# Side-chain replacements in a minibinder against TcpC

The target was TcpC, a conjugative transposon protein from Bacillota, or possibly one domain of it. Its site combined a β-strand available for backbone pairing with neighbouring loops carrying charged and nonpolar side chains.

Target sequence: MQNPTLAPAVEKSDYEPKTPETDASVDADTVNDATAFLETFFKLYPTATEKELAYYVSGNVLEPIGRDYLYSELVNPVFTKDGDNVKVKVAVKFLDNQTKATQVSQYELVLHKDSNWKIVG

Starting binder, 68 residues: GEDLGSSTMYIDRERHRIYWDYEVSPKQESLIYFSYDPNGSLEEQLRRYQAIFEELAREDRERAARQQ

Predicted complex (target, then binder):
Amino acid sequence: MQNPTLAPAVEKSDYEPKTPETDASVDADTVNDATAFLETFFKLYPTATEKELAYYVSGNVLEPIGRDYLYSELVNPVFTKDGDNVKVKVAVKFLDNQTKATQVSQYELVLHKDSNWKIVG
Amino acid sequence: GEDLGSSTMYIDRERHRIYWDYEVSPKQESLIYFSYDPNGSLEEQLRRYQAIFEELAREDRERAARQQ
């Protein structure tokens, strides 16, 4: 009973911010900049209104969720180049302050930076 | 199995946690877990947490369906 299906090798300490991907690697400065953006966004996202989301998200790519969640960490983010954009696959860990549940949600996002980063897909 | 809304529940009695691993959409899975009080009734806490899980999972699935 001690072998949860979702206790795979996903660990924060194994993150390698400069691990090259096959044919679409992203430089380290971009990875660090995009990571900082994602941490900022996911701290806001649980309680963000539609109006607040418009600063970070283009169109209706992500909808408000309206939950009293505390962002905990990004888990093993993987960035790849997508033309002028950056694609990221990441799991995000949240704590639900009301129930004390922990939720691990998986995201696949497309990021674009003009002056500031935005989630565009 | 192949039905929408599949989920698997596990109890970790050493850490006093109840886990739900569930499918949000055909391409997305998620995990929720709760810490339970080992000195209280497990059956009562499981019923309460299961009700909370079901509501959260329903909301996640509905949101994922709209974003497709």

At the outset, Leu31 and Tyr33 in the binder's fourth strand paired with the backbone of target Val104 and Thr102. The binder's helix presented Leu56, Glu59 and Asp60 to target Arg67, with both acids forming salt bridges.

Every structure and binding effect described here was computed, not measured. Each design made replacements in the parent sequence, meaning the best binder up to that point.

## 1. L56R

Basically, L56R pushed predicted binding sharply upward. Like leucine, the arginine lay against target Arg67 and kept a backbone hydrogen bond with it, but it added a salt bridge to target Asp96 and a hydrogen bond to Gln98. The binder shifted, bringing its Gln67 against target Leu62 and Glu63. These gains apparently outweighed having two positive charges close together, and this design became the parent sequence.

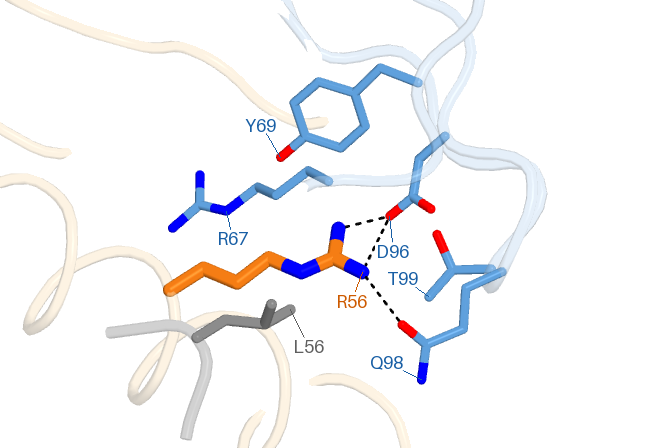
L56R near target Arg67, Asp96 and Gln98, with the old side chain gray, the new one orange and target residues blue. Each close-up shows one of several predicted models, with close polar atoms joined by dashes; a bond that most other predictions lack is treated as absent in the text.

## 2. E29D+E59K

What E29D+E59K did to modelled binding was essentially nothing, so the parent sequence stayed. Binder Asp29 preserved the backbone pairing with target Gln106. In the helix, Lys59 gave up the salt bridge to target Arg67, suggesting that this bridge was dispensable or its loss offset.

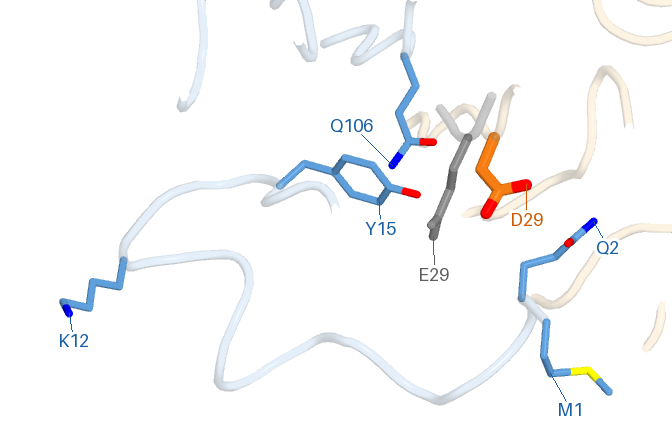
E29D with target Lys12, Tyr15 and Gln106.

## 3. R66T+Q67Y

In a word, the prediction for R66T+Q67Y was worse, and by a wide margin. At the helix's end, binder Arg66 had formed a salt bridge with target Glu63 and a backbone hydrogen bond with Asn60; threonine kept neither. Binder Tyr67 still rested on that loop but lacked glutamine's hydrogen bond to the Glu63 backbone. The polar losses may explain why the pair fell short.

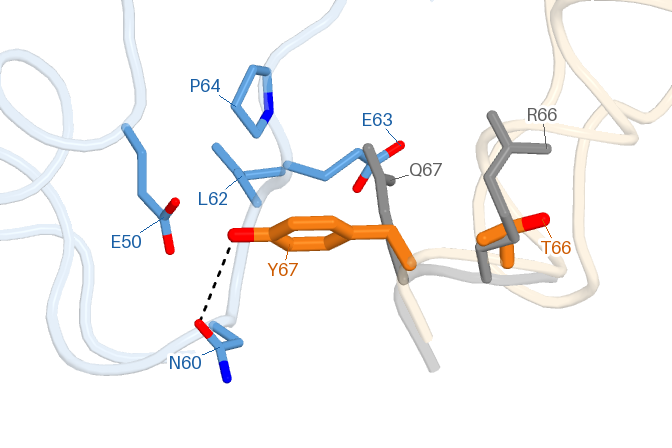
R66T+Q67Y near target Asn60, Leu62 and Glu63, with the old binder overlaid on the new pose.

## 4. F53N+D60S

As a result of F53N+D60S, predicted affinity fell steeply. In the parent helix, Phe53 had touched target Ala101 and Asp60 had paired with target Arg67. No reliable bound arrangement emerged for the variant, so its contacts were unknown. Losing either the nonpolar ring or the charge could have been responsible.

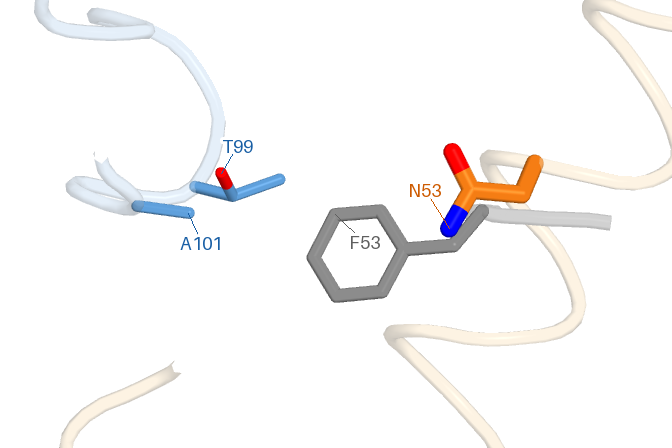
F53N overlaid on the parent's pose, beside target Thr99 and Ala101.

## 5. Y33S

Relative to the parent sequence, Y33S gave a roughly equivalent binder in the prediction and was not kept. Serine lost the ring's contact with target Thr102 but retained the backbone pairing, while a shift brought binder Gln28 and Glu29 to target Gln106. The backbone seemed to matter more here than the ring.

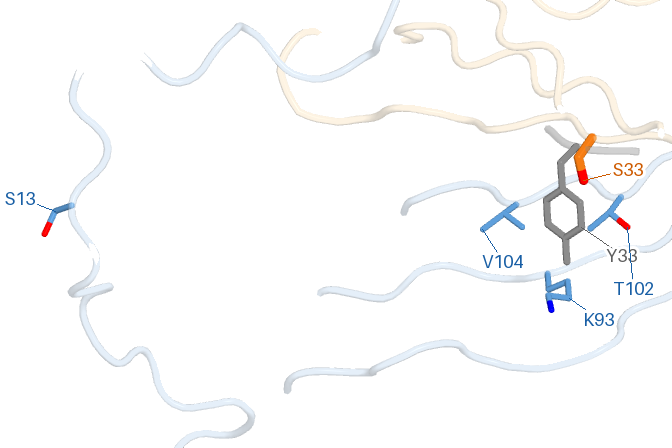
Y33S with target Lys93, Thr102 and Val104.

## 6. Y22V

Y22V was expected to lower affinity greatly. From the binder's third strand, Tyr22 had hydrogen-bonded to target Gln103, which short, nonpolar valine could not do. The binder also moved, losing the salt bridge from its Arg66 to target Glu63, so the damage probably spread beyond one bond.

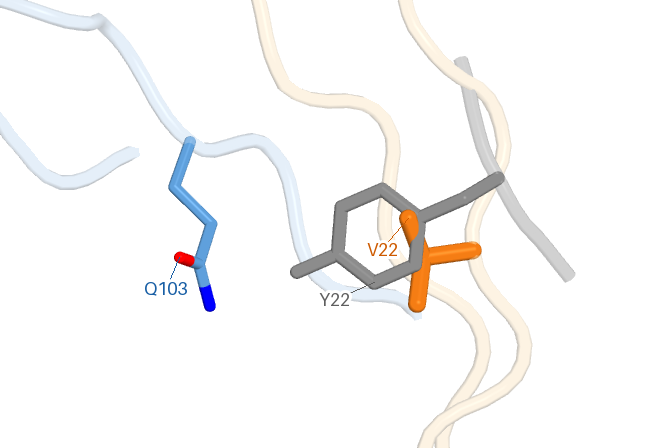
Y22V beside target Gln103.

## 7. R56M

R56M drove computed binding far downward. Methionine kept the backbone hydrogen bond with target Arg67, but lost the packing there and the polar links to target Asp96 and Gln98. A long, flexible side chain was apparently insufficient without a polar tip.

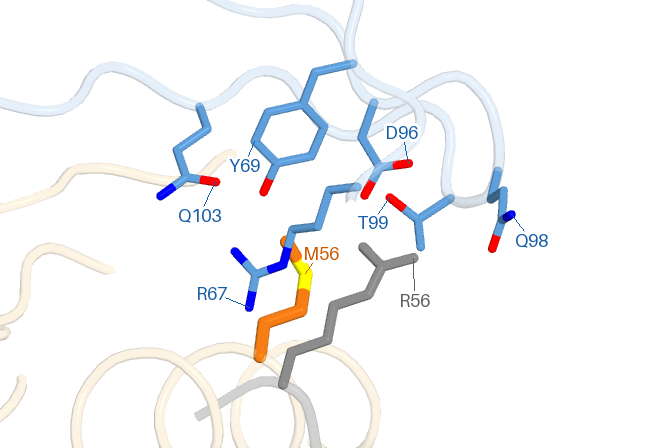
R56M among target Arg67, Tyr69, Asp96 and Gln98.

## 8. E43L

E43L did essentially nothing to predicted binding and was not retained. Neither glutamate nor leucine at this helix position made lasting contact with the target, which probably explains the indifference.

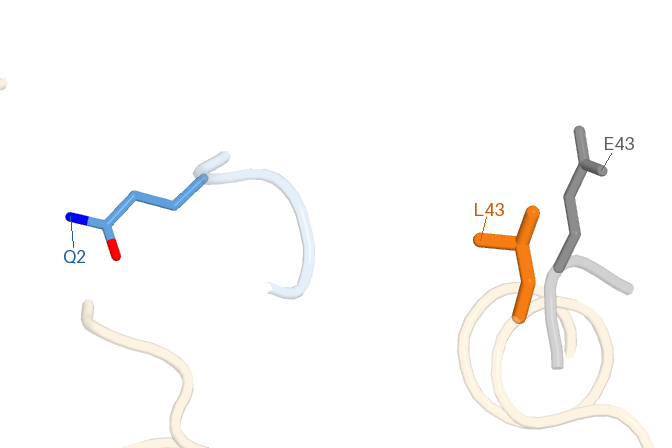
E43L with target Gln2.

## 9. T8S+Y10R+S41D+R56K

The one-word forecast for T8S+Y10R+S41D+R56K was worse. Binder Lys56 kept the salt bridge to target Asp96 and hydrogen-bonded to Tyr69, but no longer lay against Arg67 or bonded to Gln98. The second-strand replacements at 8 and 10 removed contacts with target Thr5 and Leu6, while loop position 41 stayed outside the interface. Lysine's share of the decline could not be separated out.

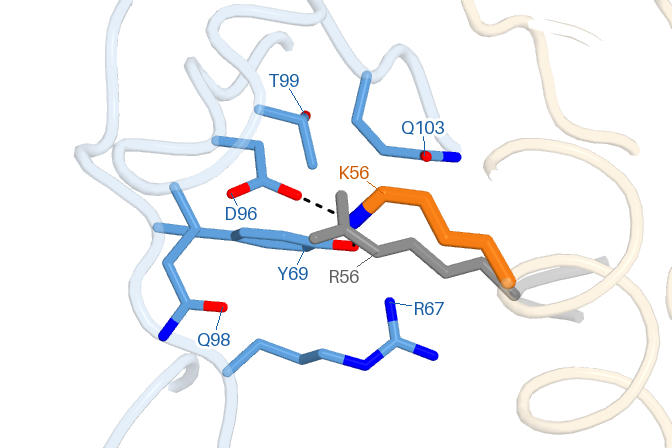
R56K among target Arg67, Tyr69 and Asp96.

## 10. M9L+R13Q

With M9L+R13Q, modelled affinity held, and the parent sequence remained. Neither original residue had steadily engaged the target. Although the binder shifted, its Leu9 only grazed target Pro4 and Thr5, and its loop residue Gln13 found no partner.

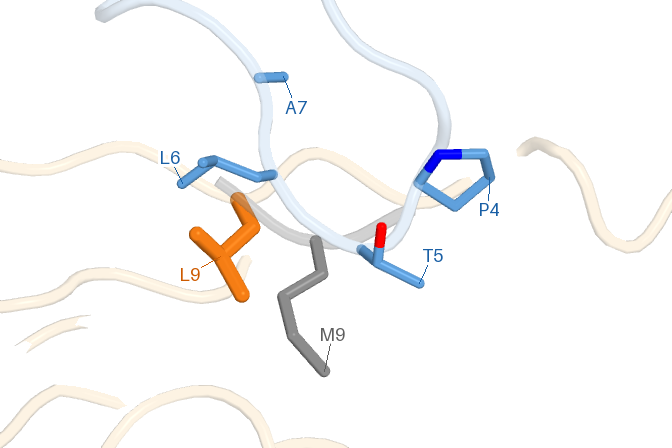
M9L near target Pro4, Thr5 and Leu6.

## 11. E43Q+R63L

Relative to the parent sequence, E43Q+R63L made a better predicted binder, and both replacements were carried forward. Binder Leu63 still leaned on target Glu63, giving up arginine's contacts with Pro64 and Ile65 but removing a positive charge near target Arg67. In the shifted complex, binder Arg56 gained packing and a hydrogen bond with target Tyr69. Reduced repulsion or the new seating may have helped. Binder Gln43 made no steady contact, though neither replacement was tested alone.

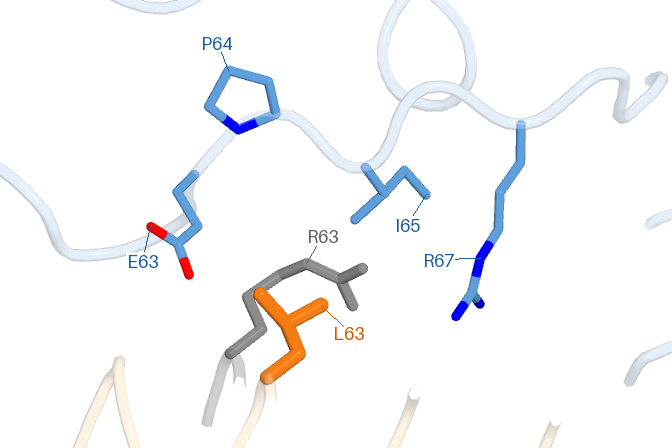
R63L beside target Glu63, Pro64, Ile65 and Arg67.

## 12. K27Y+Y33V+R56L+E59H

K27Y+Y33V+R56L+E59H was expected to cut affinity severely, and the binder could not be placed with confidence. Leucine could not have reproduced the bonds from binder Arg56 to target Tyr69 and Asp96, making it a plausible cause. However, the design also replaced binder Glu59, Tyr33 and Lys27, which had met target Arg67, Thr102 and, lightly, Glu108.

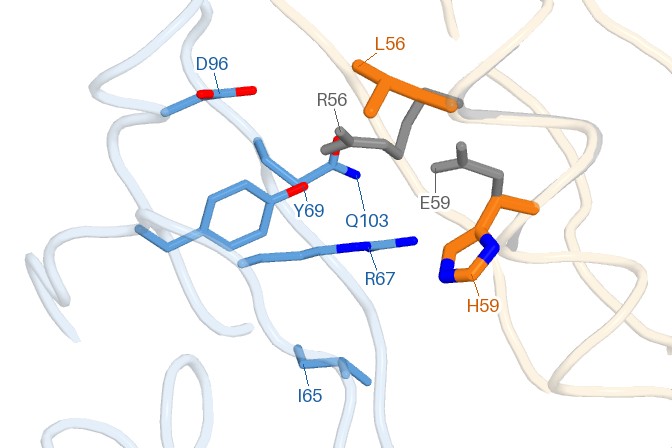
R56L+E59H overlaid on the parent's pose, near target Arg67, Tyr69 and Asp96.

## 13. E29L+L31I+R56Y+D60Q

Basically, E29L+L31I+R56Y+D60Q sent predicted binding far downward, leaving no trustworthy complex. Binder positions 29 and 31 had paired with target Gln106 and Val104 through backbone atoms, which the new residues still possessed. The likelier trouble was in the helix, which lost the charged partners of both target Asp96 and Arg67.

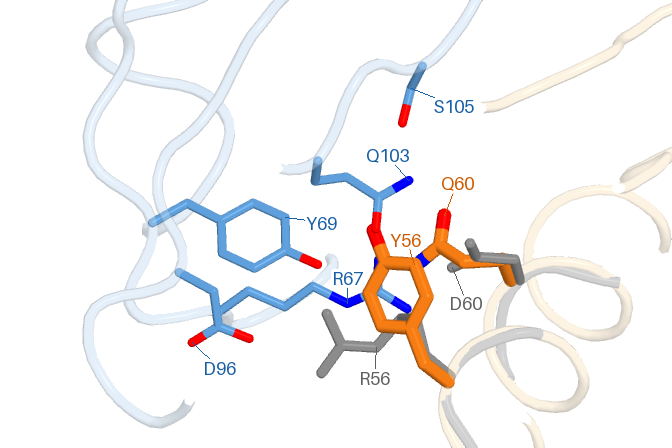
R56Y+D60Q overlaid on the parent's pose, near target Arg67, Tyr69 and Asp96.

## 14. Q28E+E29K+R56Q+L63R

What Q28E+E29K+R56Q+L63R did to computed binding was improve it, and this became the parent sequence. Binder Gln56 lost the salt bridge to target Asp96 but hydrogen-bonded to Tyr69 and Gln103, and lay against Arg67 without a like charge. The restored binder Arg63 touched target Ile65 as well as Glu63.

Along the strand, binder Glu28 traded a hydrogen bond to target Gln106 for contact with Tyr107, binder Lys29 added packing against Gln106, and binder Lys27 extended the backbone pairing to target Glu108. Binder Ser30 took over from Tyr22 in bonding to target Gln103. The longer pairing and neutral amide may both have helped, but no replacement could be credited alone.

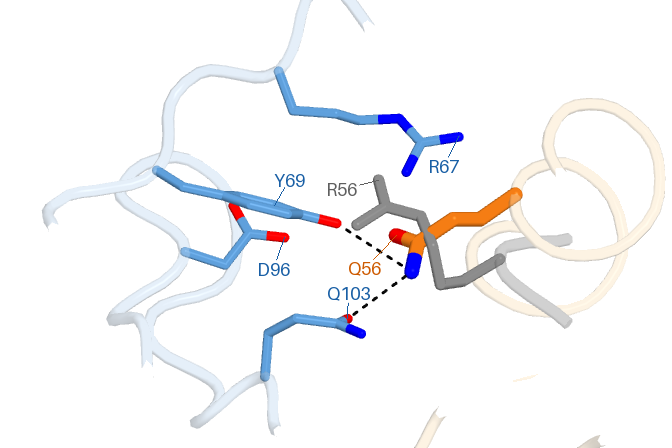
R56Q among target Arg67, Tyr69, Asp96 and Gln103.

## 15. K29T+S30E+L31P+I32Y

Summed up briefly, K29T+S30E+L31P+I32Y was predicted to be much worse, with no dependable placement of the binder. This stretch had run along target Gln103, Val104 and Gln106. Proline lacks a backbone amide hydrogen and fits β-strands poorly, so it may have broken the pairing with Val104, although the other replacements could have contributed.

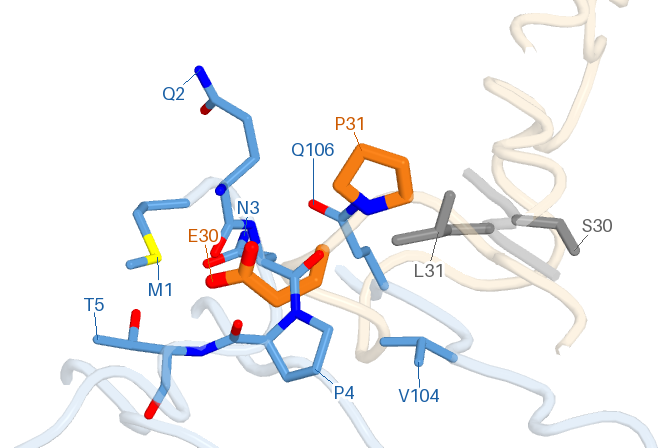
S30E+L31P overlaid on the parent's pose, near target Val104 and Gln106.

## 16. R63G

As a result of R63G, expected affinity dropped sharply. Glycine left nothing to rest on target Glu63 and Ile65, and binder Arg66 lost its backbone hydrogen bond with target Asn60. Since both leucine and arginine had served here, the position seemed to need bulk or helix stability more than charge.

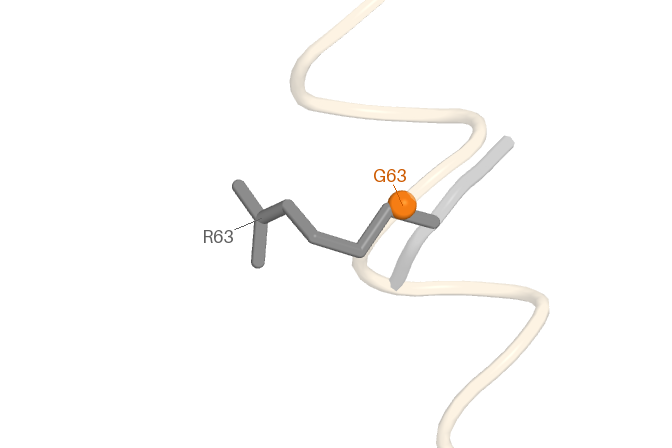
R63G, with the old binder overlaid on the new pose.

## 17. Q68D

Compared with the parent sequence, Q68D made an equivalent binder in the model and was not adopted. The binder's terminal glutamine had only brushed target Asn60 and Val61. Aspartate formed a backbone hydrogen bond with Asn60, perhaps worth little at a flexible chain end.

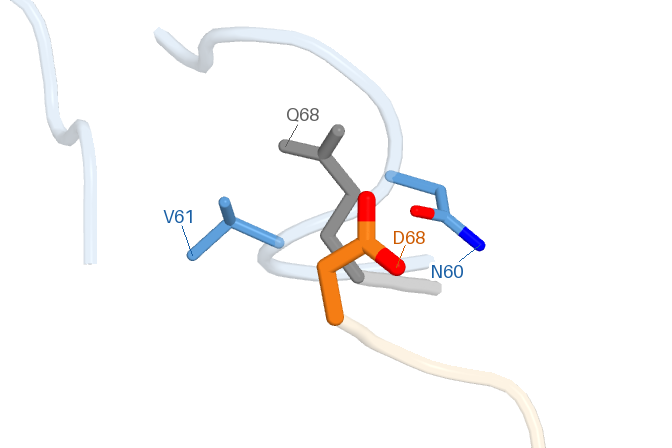
Q68D beside target Asn60 and Val61.

## 18. E28D+S30A+Y33Q+D60I

E28D+S30A+Y33Q+D60I was expected to weaken affinity greatly, and its bound structure was too uncertain to interpret. The replaced strand residues had contacted target Tyr107, Gln103 and Thr102, respectively. Isoleucine also removed the charge that binder Asp60 had offered target Arg67, a plausible but unproven cause.

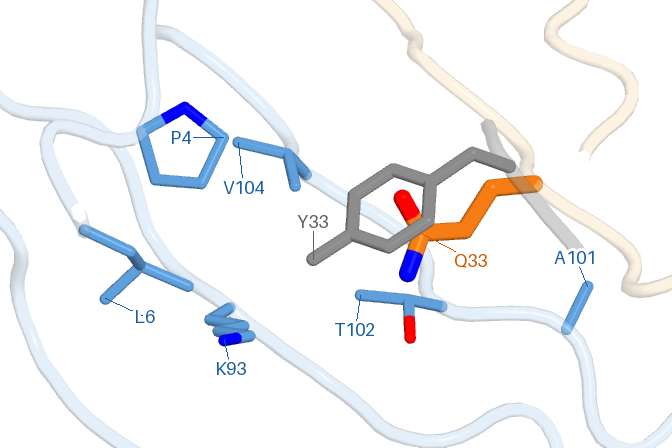
Y33Q overlaid on the parent's pose, near target Lys93, Thr102 and Val104.

## What the predictions favor

Design 14 was the best overall, with a confidently modelled interface and far better predicted binding than the start. Its net replacements were Q28E+E29K+E43Q+L56Q.

Final sequence: GEDLGSSTMYIDRERHRIYWDYEVSPKEKSLIYFSYDPNGSLQEQLRRYQAIFEEQAREDRERAARQQ

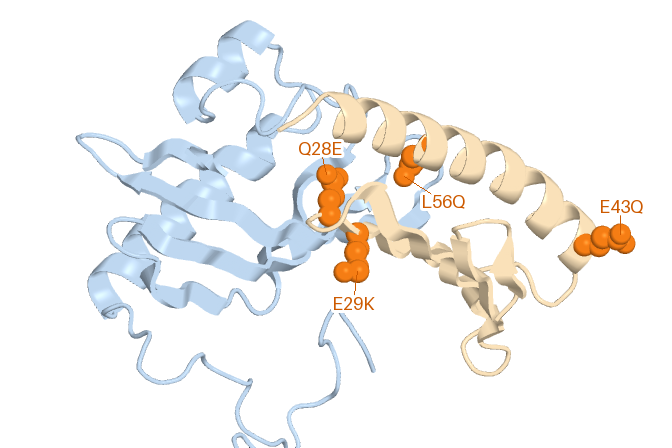
The final complex, with the target pale blue, the binder pale orange and side chains that differ from the start as orange spheres.

The predictions favor backbone pairing from binder positions 27, 29, 31 and 33 to target Glu108, Gln106, Val104 and Thr102. Side chains at 29 and 33 allowed some variation, but proline in this strand is probably best avoided. Binder Tyr22 mattered when tested, although its hydrogen bond later disappeared.

On the binder's helix, they favor a hydrogen-bonding glutamine or arginine at 56 over leucine or methionine, and a substantial side chain such as arginine or leucine at 63 over glycine. Asp60 looks safer to keep than to change: every design without it fared far worse, though each carried other replacements. Glu59 seemed more negotiable. Finally, they favor keeping binder Arg66 and Gln67 as polar partners for the target loop from Asn60 to Glu63.